The binder covered a surface of the bacterial endoribonuclease YbeY made up of several strands, an adjoining helix and neighbouring loops, where aromatic and aliphatic side chains lay beside acidic ones.

Target sequence: MPVLLRSEIKHLPVTPAWMKKTAAALLRHAGRKHGELSILLVDDSRMTELNSTYRGMAGPTNVLSFPMAAEPVATAPQLLGDIVISVETATREAADCGRTVEDYLCILLVHGLVHLLGYDHERGAEDAAAMTAMEKELLCKISAAKVLAPLSE

Starting minibinder, 65 residues: SAREKRRAYAELKRAWRRFRRNGDENREELREALRRYRAAGLPPGFPGLTDEDWREIERIADEAA

All complex structures were predicted, and effects on binding were computed from them rather than measured.

At the start, the binder's first helix supplied most contacts. Its Arg6 and Tyr9 lay against target Tyr54, its Tyr9 and Lys13 engaged target Asp82, and its Arg14 and Arg17 reached the target's loops. Farther along, binder Pro47 rested on target Leu50, Phe66 and Val84.

Mutant 1 combined p.Tyr9Glu and p.Arg14Pro. Once these changes were made, the binder was predicted to grip far more loosely than the starting design, and no reliable pose emerged. Tyr9 had touched target Tyr54 and Phe66 and hydrogen-bonded to Asp82, while Arg14 had lain along the target loop from Met68 to Glu71. Glutamate may have repelled Asp82, and proline may have distorted the helix.

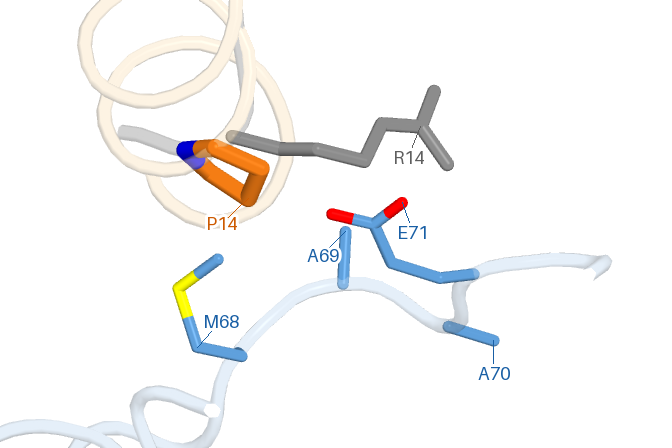
The p.Arg14Pro change laid onto the earlier pose, with the old side chain gray, the new one orange and target Met68 to Glu71 blue. Each close-up shows one of several predicted models, with close polar atoms joined by dashes; only those that persist from model to model count as bonds in the text.

When mutant 2 introduced p.Ala2Arg and p.Lys5Arg, the prediction was looser binding. Arg2 added target Tyr54 to an existing contact with Arg55, while Arg5 exchanged packing on target Thr53 and Tyr54 for a hydrogen bond to the Thr53 backbone. Extra positive charge near target Arg55 may have been unfavorable. The starting sequence remained the working design.

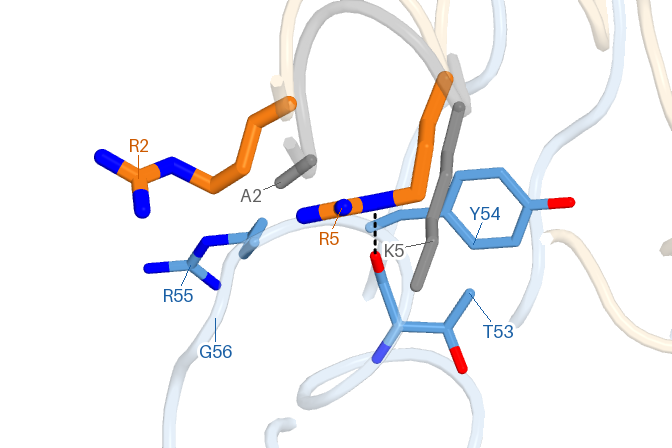
Changes p.Ala2Arg and p.Lys5Arg beside target Thr53, Tyr54 and Arg55.

With p.Arg14Gln and p.Asn26Ala in mutant 3, modelled recognition of the target improved. Gln14 still touched target Met68 and Glu71, moved its hydrogen bond from the backbone of target Ala70 to that of Ala69, and added one to Glu71. Position 26, on the second helix, had no stable contact either way. An amide plausibly suited this loop, although neither change was tested alone. Both entered the working design.

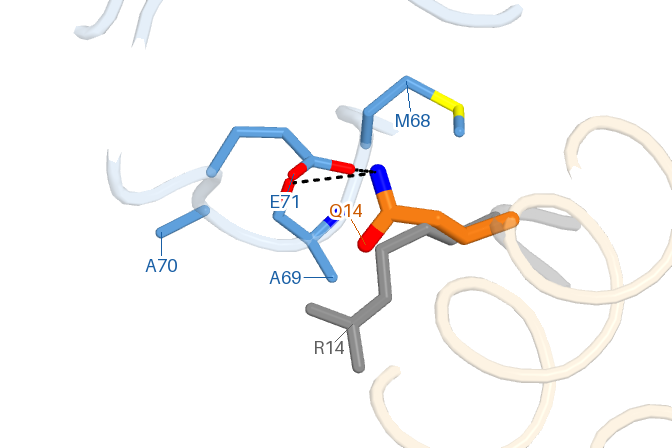
The p.Arg14Gln change beside target Met68, Ala69, Ala70 and Glu71.

Once mutant 4 brought in p.Gln14Phe and p.Leu49Ile, the expected grip was far looser than the working design's, and the binder could not be placed with confidence. Phenylalanine could not reproduce Gln14's hydrogen bonds and may have crowded the loop. Leu49 had only grazed target Arg6, but its replacement might also have mattered.

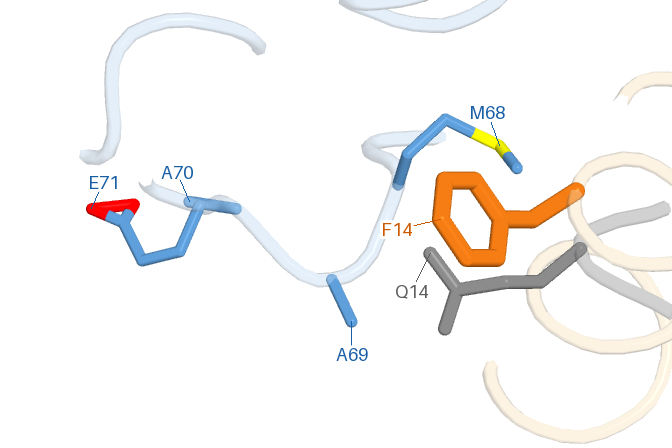
The p.Gln14Phe change with target Met68 to Glu71.

Introducing p.Gln14Ile and p.Arg18Asn in mutant 5 gave looser predicted binding. Ile14 retained only the contact with target Met68, and Asn18 lost the salt bridge to target Glu71. Leaving that carboxylate without either partner probably explained the decline.

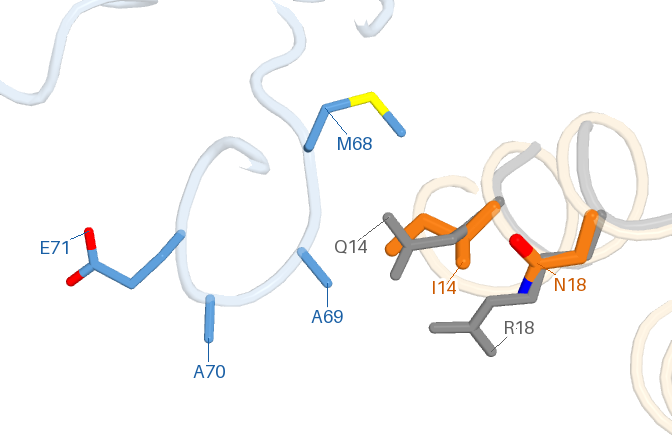
Changes p.Gln14Ile and p.Arg18Asn with target Met68 to Glu71.

With p.Tyr9Arg and p.Phe46Tyr in mutant 6, computed recognition deteriorated sharply. Arg9 still lay against target Tyr54 and Phe66 and replaced the hydrogen bond to Asp82 with a salt bridge. Binder position 46 only brushed target Tyr54 before and after. These contacts did not explain the loss, though burying a charge beside aromatic rings may have been costly.

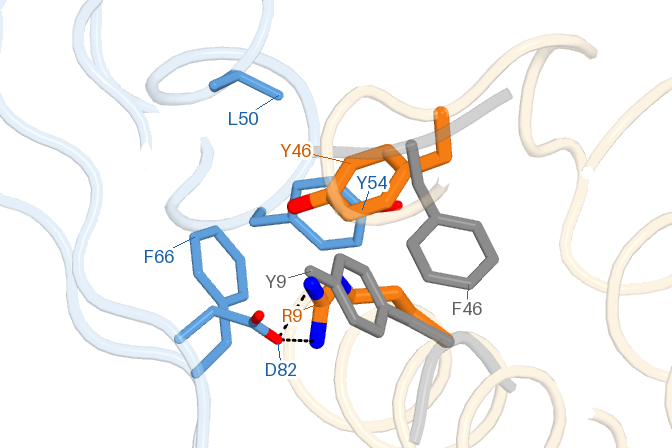
Changes p.Tyr9Arg and p.Phe46Tyr near target Leu50, Tyr54, Phe66 and Asp82.

Once p.Tyr9Phe and p.Lys13Ser were made in mutant 7, the binder was modelled as holding more loosely. Phe9 kept the aromatic packing but lacked the hydroxyl that had bonded to target Asp82. Ser13 offered that aspartate a hydrogen bond instead of a salt bridge and no longer reached target Met68 or Leu79. The pose shifted, perhaps because the anchoring at Asp82 had loosened.

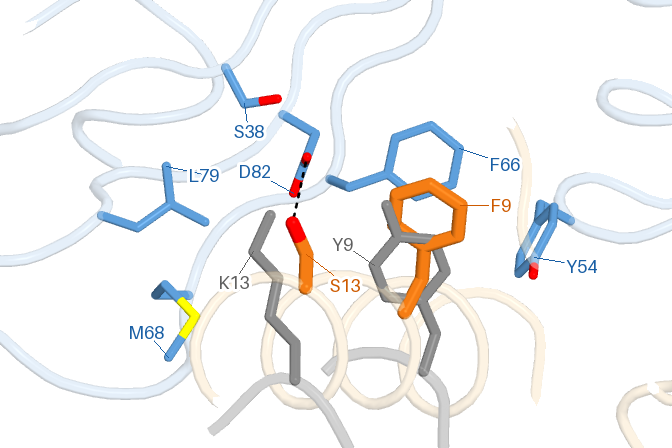
Changes p.Tyr9Phe and p.Lys13Ser among target Tyr54, Phe66, Met68, Leu79 and Asp82.

When mutant 8 introduced p.Arg6Gln and p.Pro47Lys, predicted binding became much looser, with no dependable pose. Binder Arg6 had packed against target Tyr54 and bonded to its backbone. Pro47 had covered target Leu50, Phe66 and Val84, a hydrophobic patch probably ill suited to lysine, although the two effects could not be separated.

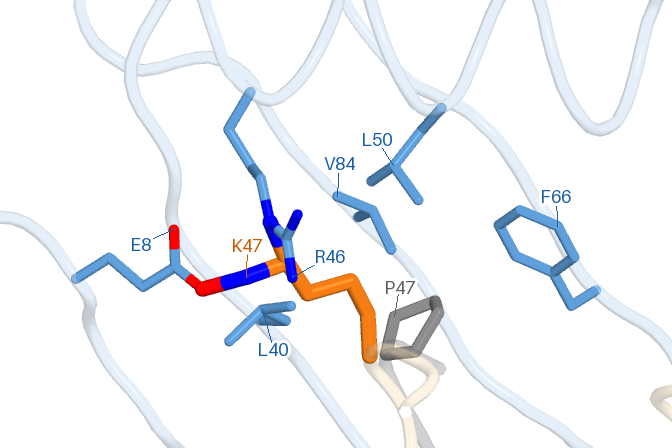
The p.Pro47Lys change near target Leu40, Leu50, Phe66 and Val84.

With p.Tyr9Met and p.Lys13Asn in mutant 9, recognition was predicted to deteriorate greatly. Met9 touched target Tyr54 and Phe66 but made no hydrogen bond to Asp82. Asn13 traded the salt bridge for a hydrogen bond and lost target Leu79. Binder Arg17 picked up target Asp82 while releasing the Pro77 backbone, apparently a poor substitute.

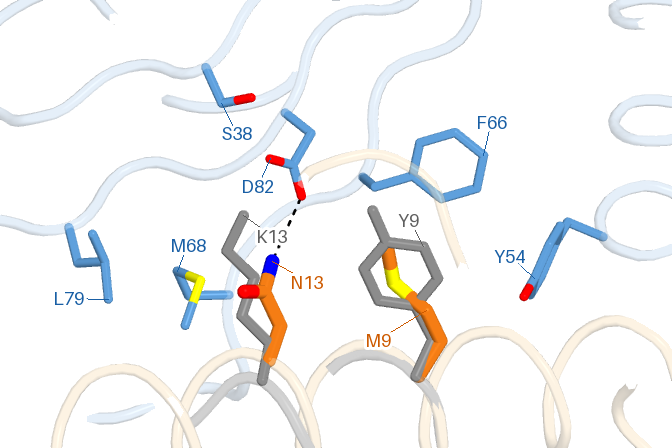
Changes p.Tyr9Met and p.Lys13Asn among target Tyr54, Phe66, Met68, Leu79 and Asp82.

Once p.Arg6Met and p.Thr50Ser were made in mutant 10, the computed grip was far looser. Met6 lay against target Tyr54 and Phe66 without arginine's bond to the Tyr54 backbone, and Ser50 scarcely reached target Arg6, where threonine had packed. Binder Pro47 lost its backbone bond to that arginine, and packing against target Ala69 and Glu71 was reduced. These scattered losses may have added up.

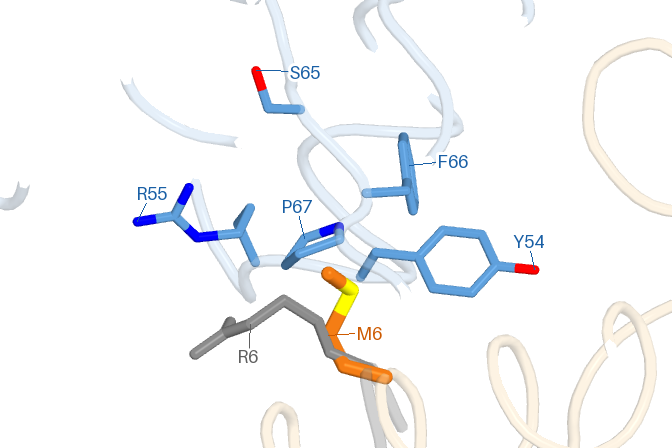
The p.Arg6Met change beside target Tyr54, Arg55 and Phe66.

Introducing p.Arg6Trp and p.Arg18Lys in mutant 11 produced much looser modelled binding. Trp6 preserved the bond to the target Tyr54 backbone and added packing on Arg55 and Pro67, while Lys18 kept the salt bridge to target Glu71. The contacts offered no clear explanation.

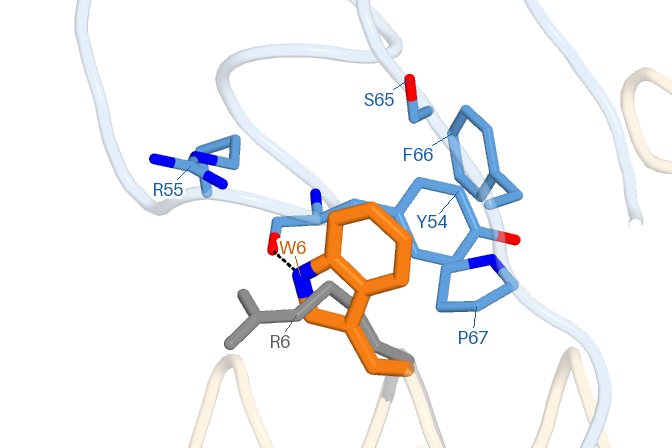
The p.Arg6Trp change beside target Tyr54, Arg55 and Pro67.

With p.Arg6Met and p.Lys13Arg in mutant 12, predicted recognition improved. Met6 again gave up the backbone bond and lay on target Tyr54 and Phe66. Arg13 maintained the salt bridge to target Asp82 and the packing on Met68 and Leu79. Binder Tyr9 and Ala10 gained contact with target Met68, and binder Arg21 with target Ala76, while binder Lys5 left the target helix. Given mutant 10, methionine's value seemed to depend on its accompanying change. Both changes joined the working design.

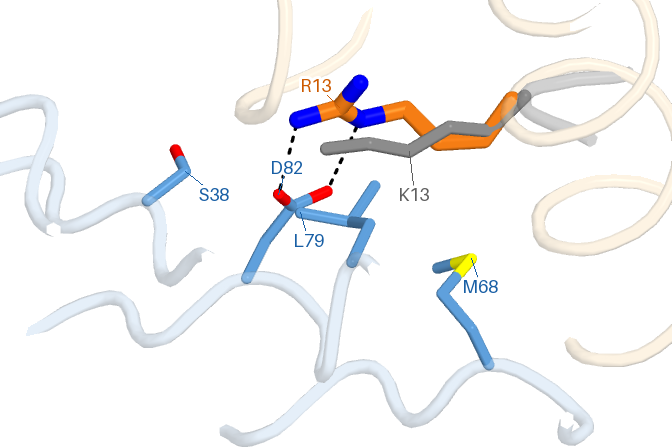
The p.Lys13Arg change with target Ser38, Met68, Leu79 and Asp82.

Once mutant 13 added p.Arg17Lys and p.Leu49Phe, the binder was expected to grip more loosely than the new working design. Lys17 reproduced arginine's contacts with target Glu36, Pro77 and Leu79, while Phe49 lost a backbone hydrogen bond to target Arg6. Losses elsewhere may have mattered more: binder Tyr9 left target Met68, Gln14 lost its bond to target Ala69, and Arg18 released target Glu71.

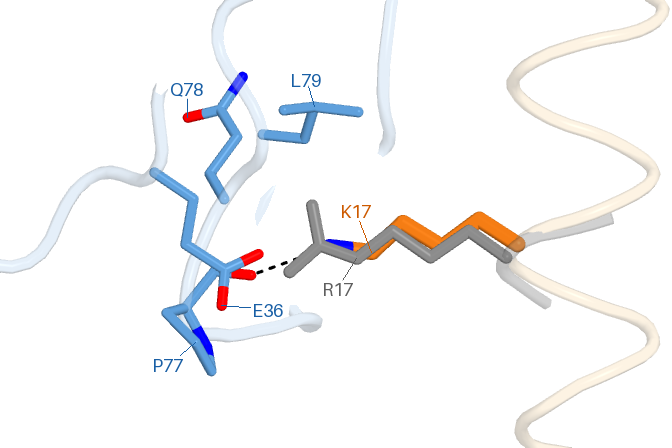
The p.Arg17Lys change beside target Glu36, Pro77 and Leu79.

When mutant 14 introduced p.Arg17His and p.Thr50Asp, predicted binding stayed about level. His17 kept the bond to the target Pro77 backbone and the packing on Leu79 but lost the salt bridge to Glu36. Asp50 only skimmed target Arg6. The bridge therefore looked dispensable, unless the aspartate compensated. Neither change was carried forward.

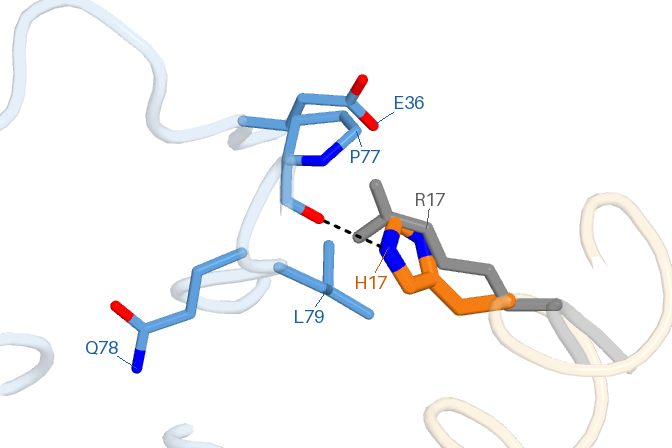
The p.Arg17His change beside target Glu36, Pro77 and Leu79.

With p.Ala10Pro and p.Tyr37Asp in mutant 15, modelled recognition deteriorated severely, leaving no trustworthy pose. Ala10 had sat against target Met68, and Tyr37 had hydrogen-bonded to target Tyr54. Proline could have disrupted the main binding helix, and aspartate was probably too short to replace tyrosine.

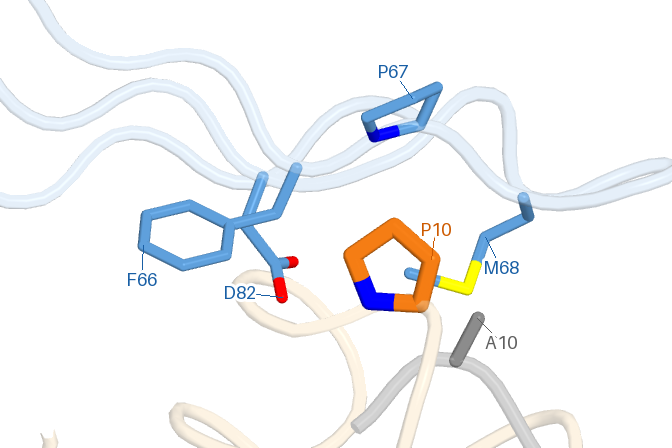
The p.Ala10Pro change laid onto the earlier pose, with target Phe66, Pro67, Met68 and Asp82.

Once p.Arg18Glu and p.Leu42Ala were made in mutant 16, the predicted grip loosened. Glu18 forfeited the salt bridge to target Glu71 and may have repelled it, while Ala42 hardly reached target Tyr54, which leucine had covered. Binder Ala2 and Lys5 gained contacts on the target helix, but others with target Met68 and Ala69 disappeared.

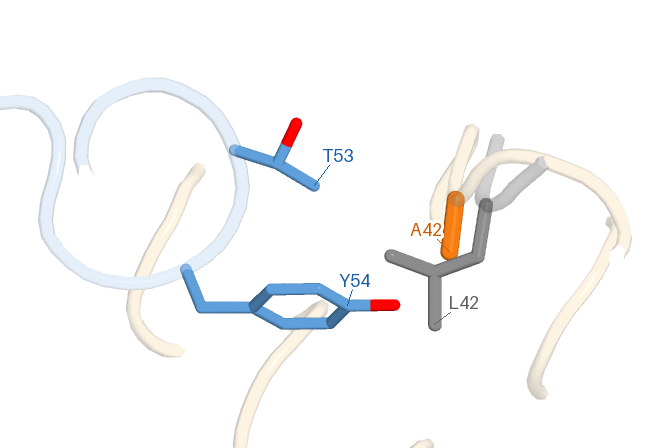
The p.Leu42Ala change beside target Thr53 and Tyr54.

Introducing p.Leu49Ala and p.Thr50Ser in mutant 17 gave tighter computed binding. Both smaller loop residues only grazed target Arg6, giving up a backbone hydrogen bond and a packing contact respectively. Binder Arg13 gained packing on target Asp82, while binder Arg21 left target Ala76. The contacts did not readily account for the improvement. Both changes were kept.

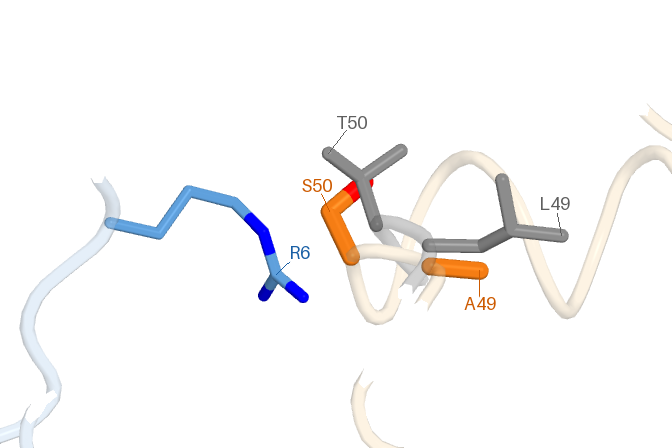
Changes p.Leu49Ala and p.Thr50Ser beside target Arg6.

Mutant 17 was the best design overall and was predicted to bind far better than the start, with a confidently modelled interface. It carried p.Arg6Met, p.Lys13Arg, p.Arg14Gln, p.Asn26Ala, p.Leu49Ala and p.Thr50Ser.

Final sequence: SAREKMRAYAELRQAWRRFRRNGDEAREELREALRRYRAAGLPPGFPGASDEDWREIERIADEAA

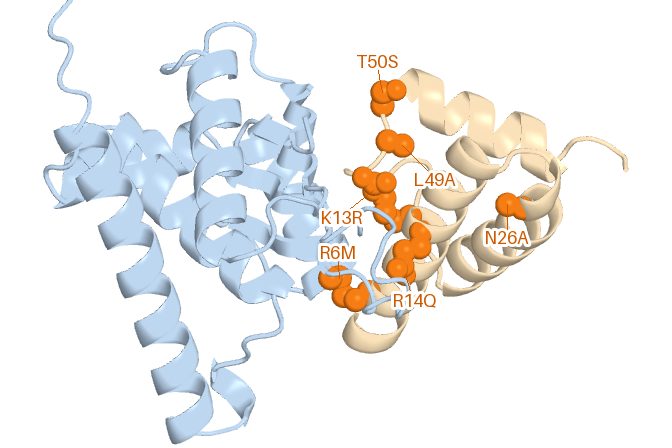
The whole final complex, with the target pale blue, the binder pale orange and side chains differing from the start as orange spheres.

Because changes came in pairs, preferences at single positions remained inferences. The predictions favored an unbroken first helix with tyrosine at 9, able both to pack on target Tyr54 and Phe66 and to hydrogen-bond to Asp82, and a long cation at 13 that crossed target Met68 and Leu79 to reach the same aspartate. They also favored alanine at 10, glutamine at 14 and arginine at 18 along the target loop from Met68 to Glu71. Position 17 accommodated arginine or histidine against target Pro77 and Leu79. Binder Tyr37, Leu42 and Pro47 completed the cover of target Tyr54 and the adjacent hydrophobic patch, while methionine at 6 and small residues at 49 and 50 were favored only in particular combinations.

The predictions went against mutants that put proline in the first helix, charge at 9 or 47, a hydrophobic side chain at 14, or a short neutral one at 13, and against those that removed the positive partner of target Glu71.